Biochemist: Which surface of the target does this minibinder cover? The target is an archaeal DUF3467 domain-containing protein, possibly just one domain of it.

Target: MEKKEMPLIQNLDNNPLLSNQHAIVHNPDKFIIDFKGLYPQFTPDNKPQMVLTHKVVVLEPYVAKEFVKSLSDNIKKYEDKFGKIKEPKAVEKARKESKKADKKNKSTTPRPSYMG

Starting binder: GDDFIEKFIEPFIEFLIDGAGFLDDKSLSLFFYNISESYSKVFSEKLKKYEFKQTDDPDVFTRQIGDYRYIIVVDPEDKNLFIQIEKQ

This is the structural model for those sequences.
Amino acid sequence: MEKKEMPLIQNLDNNPLLSNQHAIVHNPDKFIIDFKGLYPQFTPDNKPQMVLTHKVVVLEPYVAKEFVKSLSDNIKKYEDKFGKIKEPKAVEKARKESKKADKKNKSTTPRPSYMG
Amino acid sequence: GDDFIEKFIEPFIEFLIDGAGFLDDKSLSLFFYNISESYSKVFSEKLKKYEFKQTDDPDVFTRQIGDYRYIIVVDPEDKNLFIQIEKQ
């Protein structure tokens, strides 16, 4: 029996994505996760542009459910070892501001930011 | 130096104002780490130039553009820049 460990395996998409945004949608037979990296870049002529790189992952519903569990378990292990992942202050401040604006709209009076 | 920072910041703000409303009818959040204090200071100054209103929290800036609410938090102490664009 020759030494034949496994067929040739090629990684045809070898570039990792640094994700800073994502979107999740579904239909009856699949979940779709769009991992996005949206970053400003300089062009050679000093013009900025936004570069969107993204990778779309399609998961059957059961696989999506297991993915969430696996990620949650790994975050728990991370926190046990390195300490709790805290919400950054910037994110908390944005959330509070968003909630303030929503409450003002809900309580009938438009936000007085119309000064524009 | 400061020239480089300033050259980048204004076009970035202009792109955010123009691009998000154009390409995506969804909400968007961008989190940037490791932002220097000088970058944060210039970014905050430029946001005011682009009609963002500073809230009662000096780190928090907002602007309504069409159906989108922009909330931008510039945190020089934690060296963060967080941009939240909410579809209304």
């Amino acid at each position: 029996m020759e030494k034949k460990e496994m067929p040739l395996i090629q990684n045809l998409d070898n570039n990792p994505l640094l994700s800073n945004q994502h979107a999740i949608v579904h239909n009856p037979d699949k979940f779709i996760i769009d991992f996005k990296g949206l970053y400003p870049q300089f062009t050679p002529d000093n013009k900025p542009q936004m570069v969107l790189t993204h990778k779309v992952v399609v998961l059957e519903p059961y696989v999506a459910k297991e993915f969430v569990k696996s990620l949650s378990d790994n975050i728990k292990k991370y926190e046990d070892k390195f300490g709790k992942i805290k919400e950054p202050k910037a994110v908390e401040k944005a959330r509070k501001e968003s909630k303030k604006a929503d409450k003002k709209n809900k309580s009938t009076t438009p936000r007085p930011s119309y000064m524009g | 130096g400061d020239d480089f920072i300033e050259k980048f910041i204004e076009p970035f703000i202009e792109f955010l104002i123009d691009g998000a409303g154009f390409l995506d009818d969804k909400s968007l959040s961008l989190f940037f780490y490791n932002i220097s204090e000088s970058y944060s200071k210039v970014f905050s100054e430029k946001l005011k130039k682009y009609e963002f209103k500073q809230t009662d929290d000096p780190d928090v800036f907002t602007r309504q553009i069409g159906d989108y609410r922009y909330i931008i938090v510039v945190d020089p102490e934690d060296k963060n820049l967080f941009i939240q664009i909410e579809k209304q």

Structural biologist: It covers a largely hydrophobic patch on the target's strands, around L38, P40, F42 and M50, and a charged helix running from K89 to D102. The binder's first helix lies on the patch, while its sheet and loops meet the target helix. All structures and binding changes here are computed, not measured. Each design is compared with the parent, the best binder so far.

Biochemist: In the binder's first helix, F8 packs on target P40 and F42, while E86 in strand four hydrogen-bonds to target S98. Is F8M/E86K predicted to bind more strongly?

Structural biologist: No, it appears comparable, so the parent stays. M8 touches target P40 and P48, and binder K86 and R69 form salt bridges with target D102 and E97, respectively. The new charge pairs bring no net gain.

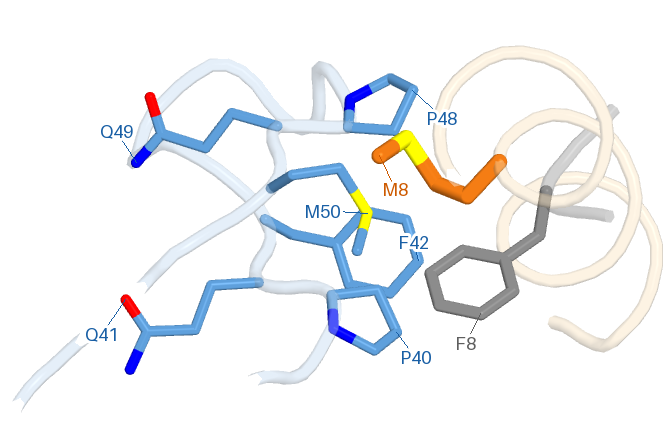
F8M near target P40, F42 and P48, with the old side chain gray, the new one orange and target residues blue. These views use one predicted model apiece and draw its polar contacts as dashes; the description keeps to bonds found in a majority of the models.

Biochemist: Helix residue F12 rests on target P40 and M50, and F31 in strand one on target P88 and V91. Does predicted binding survive F12M/F31L intact?

Structural biologist: Yes, and it improves, making this the parent. M12 keeps target M50 and L31 keeps target V91. Slimmer hydrophobic side chains may fit more easily, though neither replacement can take the credit alone.

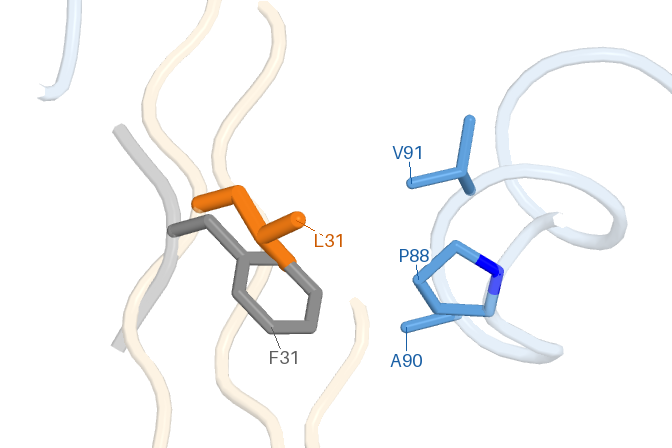
F31L beside target P88, A90 and V91.

Biochemist: Binder E86 bonds to target S98 but sits near the like-charged D102. Does E86K alone give better predicted affinity?

Structural biologist: No, about equal. K86 only grazes target S98. Losing the hydrogen bond may offset any relief from repulsion.

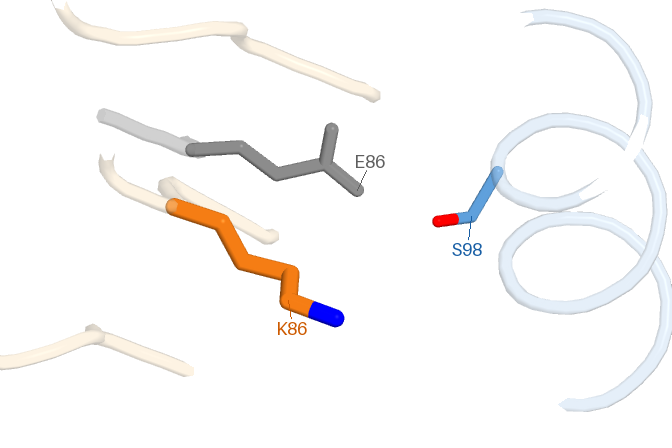
E86K beside target S98.

Biochemist: Helix residue K7 has no lasting target contact, and Q84 in strand four brushes target A94 and S98. Is K7A/Q84L a poorer binder in the model?

Structural biologist: No, an equivalent one. A7 stays clear and L84 remains marginal, probably burying too little surface to matter.

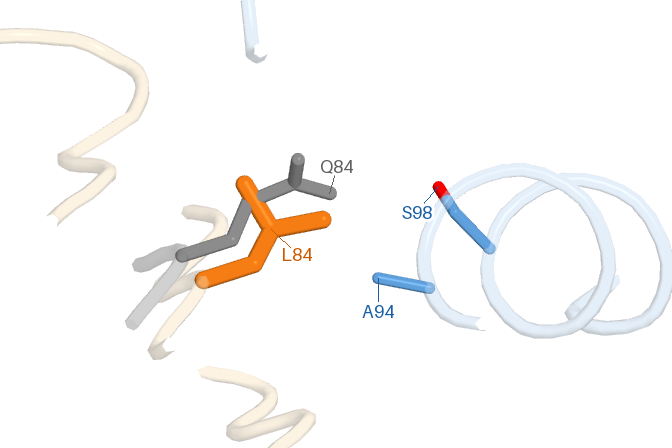
Q84L near target A94 and S98.

Biochemist: R69 in strand three lies against target A101, and E86 bonds to target S98. Does R69F/E86H help or harm predicted binding?

Structural biologist: Neither, really. F69 still meets target A101, while H86 hardly reaches S98. The binder shifts, its F4 leaving target F42 and its F8 leaving target Q41, without evident benefit.

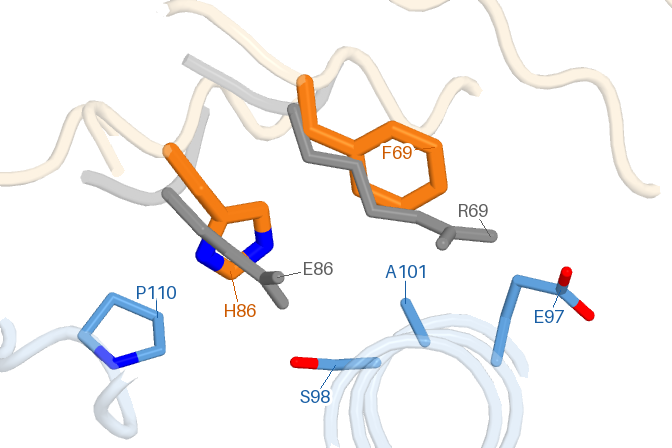
R69F/E86H near target E97, S98 and A101.

Biochemist: Helix residue F4 packs on target F42, and loop residue T55 skims target E97. Is F4V/T55K expected to bind more tightly?

Structural biologist: No, it looks similar. V4 still reaches target F42. K55 pairs with target E97, but binder D56 loses target K100, so one salt bridge may simply replace another.

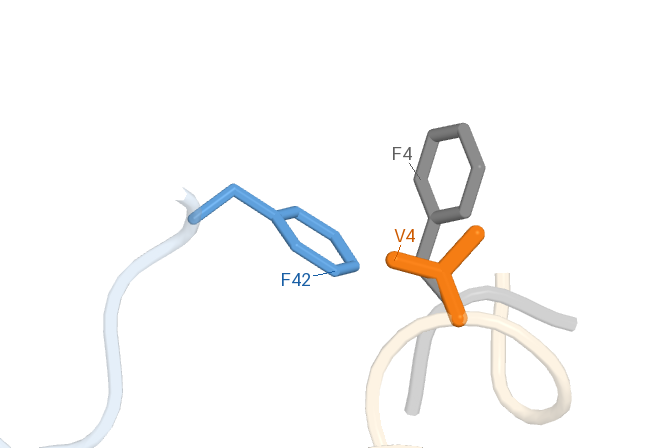
F4V against target F42.

Biochemist: The binder's terminal Q88 scarcely meets target N105. Does modelled binding hold up with Q88N?

Structural biologist: Yes, it is intact, with no gain. The shorter amide makes the same faint contact, suggesting that this position contributes little.

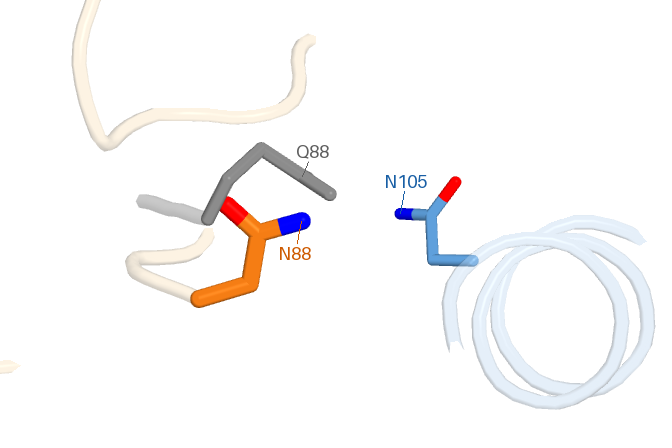
Q88N near target N105.

Biochemist: Binder F8 now covers target P40, Q41, F42 and P48, and T62 in strand two touches target E97. Does F8N/T62A raise predicted affinity?

Structural biologist: No, it stays about level. N8 keeps target P40 and P48, while A62 loses contact. Binder T55 settles on target E97, with binder D56 unfavorably near that same acid. The full phenylalanine ring seems dispensable.

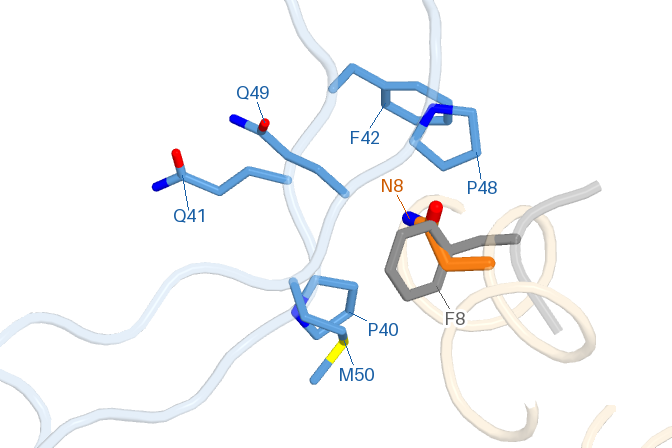
F8N near target P40, Q41, F42 and P48.

Biochemist: In strand one, L30 contacts target Q21 and L38, and L31 contacts target V91. Is L30F/L31V predicted to be a poorer binder?

Structural biologist: Yes, poorer, so the parent stands. F30 keeps only target Q21, and V31 trades target V91 for Y114. Binder L28 and R69 also lose their packing. A bulkier ring beside a shorter side chain may unseat the strand.

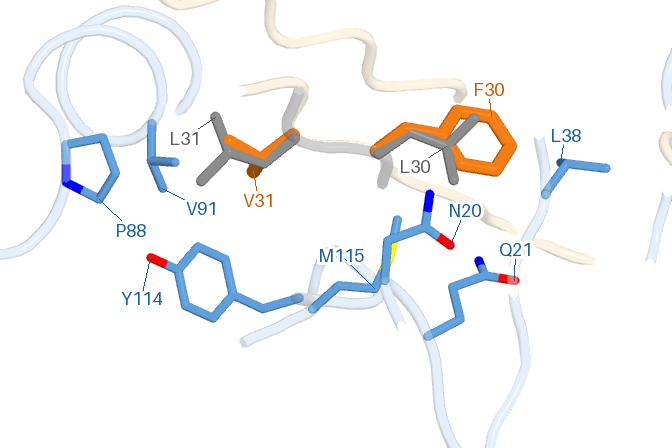
L30F/L31V near target Q21, L38, V91 and Y114.

Biochemist: Helix residue P11 sits on target P48, and F32 in strand one lightly touches target N20 and L38. Plainly, does P11V/F32Y help or harm in the prediction?

Structural biologist: It helps, and becomes the parent. V11 reaches target P48 and Q49. Y32 packs on target Y39 and hydrogen-bonds to the backbone of target L38. The hydroxyl plausibly anchors the ring, and removing proline may steady the helix, but this design cannot separate the two.

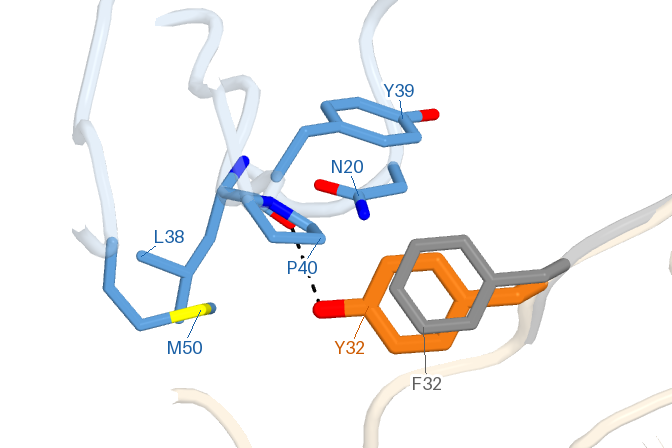
F32Y near target N20, L38 and Y39.

Biochemist: Binder K7 now brushes target P48, and S29 in strand one grazes target P112, S113 and Y114. Is K7A/S29P predicted to bind more strongly?

Structural biologist: No, more weakly. A7 changes little, and P29 just skims target N20. Binder L28 moves from target Q21 to H22, and binder L31 loses target V91. Proline lacks a backbone NH and may distort the strand.

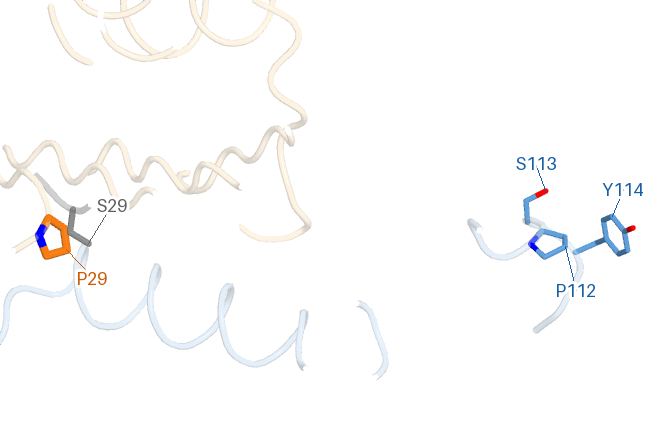
S29P near target P112, S113 and Y114.

Biochemist: On this parent, K7 faintly touches target P48, and Q84 target A94 and S98. Does computed binding survive K7A/Q84L here?

Structural biologist: Yes, essentially unchanged. Both contacts stay faint, though binder L30 picks up target Q21. With K7A tolerated twice, proline is the likelier cause of the previous loss.

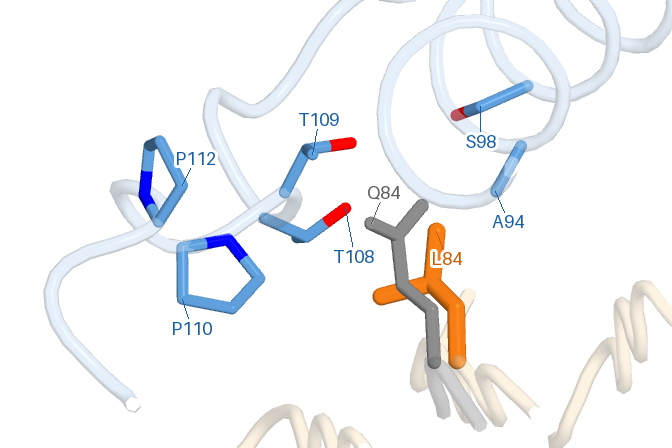
Q84L near target A94, S98 and P110.

Biochemist: Helix residue F15 spans target L38 and M50, while L31 rests on target V91. Does F15L/L31I give better predicted affinity than the parent?

Structural biologist: No, far poorer. L15 retains only target M50, and I31 swaps target V91 for P88. Both hydrophobic contacts may matter, but the blame cannot be divided.

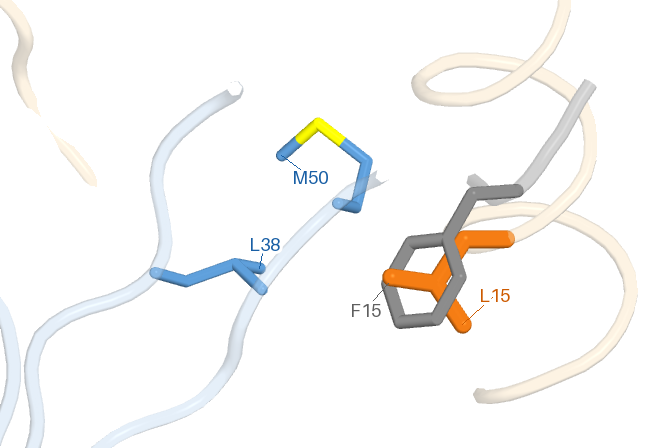
F15L beside target L38 and M50.

Biochemist: Binder L30 packs against target L38. Is L30M a poorer binder in the model?

Structural biologist: Yes, much poorer. M30 still touches target L38, but binder L28 loses target Q21 and binder L31 loses target V91. As L30F/L31V also hinted, leucine's compact, branched shape may keep its neighbors seated.

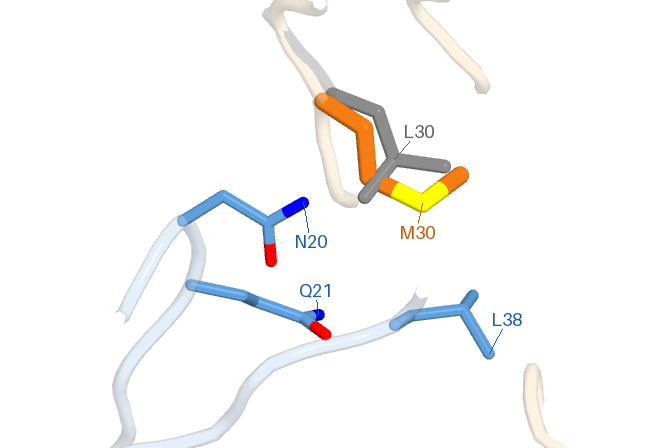
L30M near target N20, Q21 and L38.

Biochemist: Binder F8 still lies across target P40, Q41, F42 and P48. Does F8M by itself help or harm predicted binding?

Structural biologist: It helps, and this is the new parent. M8 keeps all but target P48, so extra contacts don't explain it. A flexible chain may suit this setting, although F8M brought no gain alongside E86K in the starting binder.

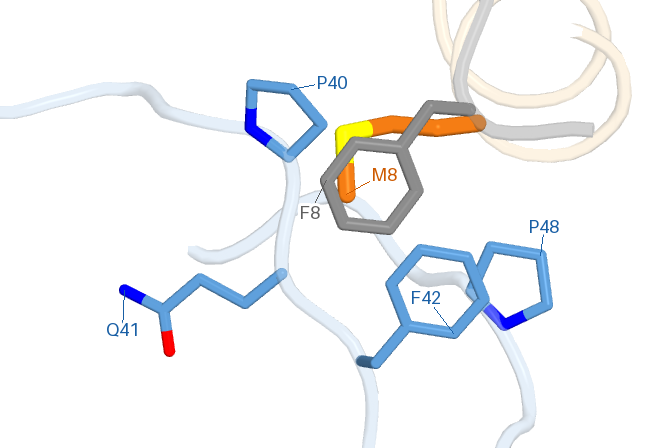
F8M against target P40, Q41, F42 and P48.

Biochemist: Binder Y32 bonds to the backbone of target L38 and packs on target Y39. Is Y32L expected to bind more strongly?

Structural biologist: No, it appears weaker. L32 still touches target Y39, and binder L30 gains target N20, but the hydrogen bond is gone. Like the original phenylalanine, leucine has no hydroxyl, which probably matters here.

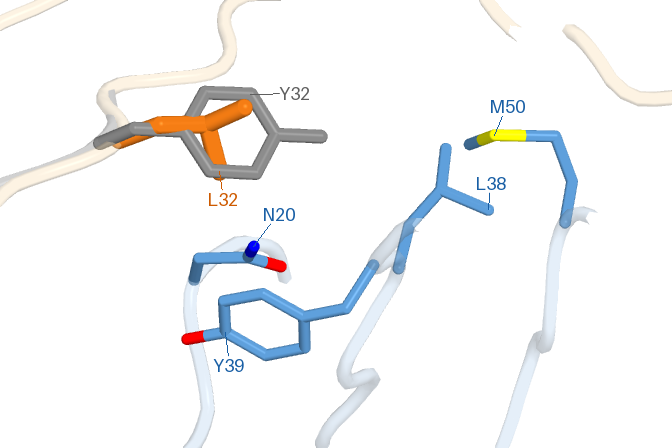
Y32L near target L38 and Y39.

Biochemist: Binder F4 packs on target F42 and N46, and Y33 in strand one grazes target P88. Does predicted binding come through F4W/Y33L intact?

Structural biologist: No, it weakens. W4 keeps both partners, while L33 has no lasting contact. Such small differences don't readily explain the loss, and either replacement could be responsible.

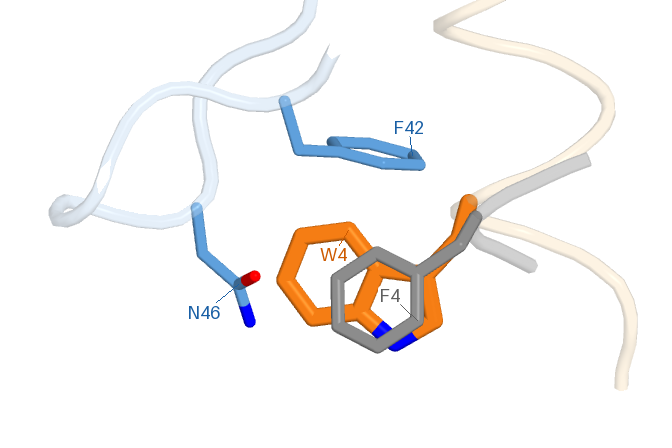
F4W beside target F42 and N46.

Biochemist: Which design comes out best overall?

Structural biologist: The one carrying F8M/P11V/F12M/F31L/F32Y. It is predicted to bind far better than the starting binder, with a confidently modelled interface.

Final binder: GDDFIEKMIEVMIEFLIDGAGFLDDKSLSLLYYNISESYSKVFSEKLKKYEFKQTDDPDVFTRQIGDYRYIIVVDPEDKNLFIQIEKQ

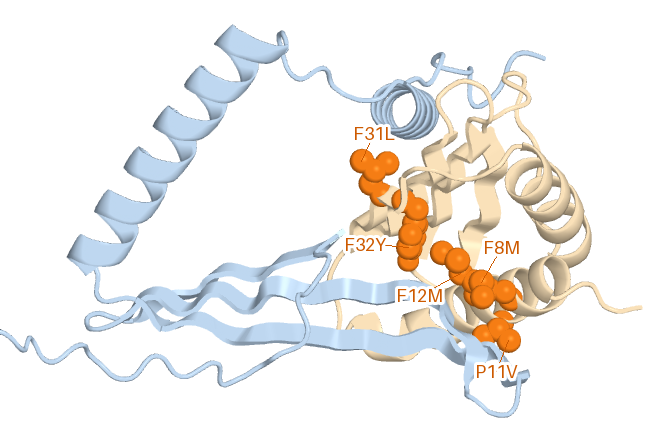
The final complex, with the target pale blue, the binder pale orange and side chains that differ from the start as orange spheres.

Biochemist: What does this target want from a binder?

Structural biologist: The predictions favor a well-fitted hydrophobic face over its strands. That means flexible methionines at binder positions 8 and 12 over target P40, F42 and M50, valine at 11 by target P48, and phenylalanine at 15 across target L38 and M50. The binder's first strand does best with leucines at 30 and 31, against target L38 and V91, and tyrosine at 32 for the backbone hydrogen bond. The evidence is most direct for positions 8, 30 and 32, since the others change only in pairs.

On the target helix, binder V60, I71, V73 and F82 supply packing, and acidic loops pair with target K89, K93 and K100, though those contacts are not tested directly. Adding lysines facing that helix brings no predicted gain. The predictions argue against proline in the first strand, reshaping the leucine pair, losing the tyrosine, and the combinations F15L/L31I and F4W/Y33L.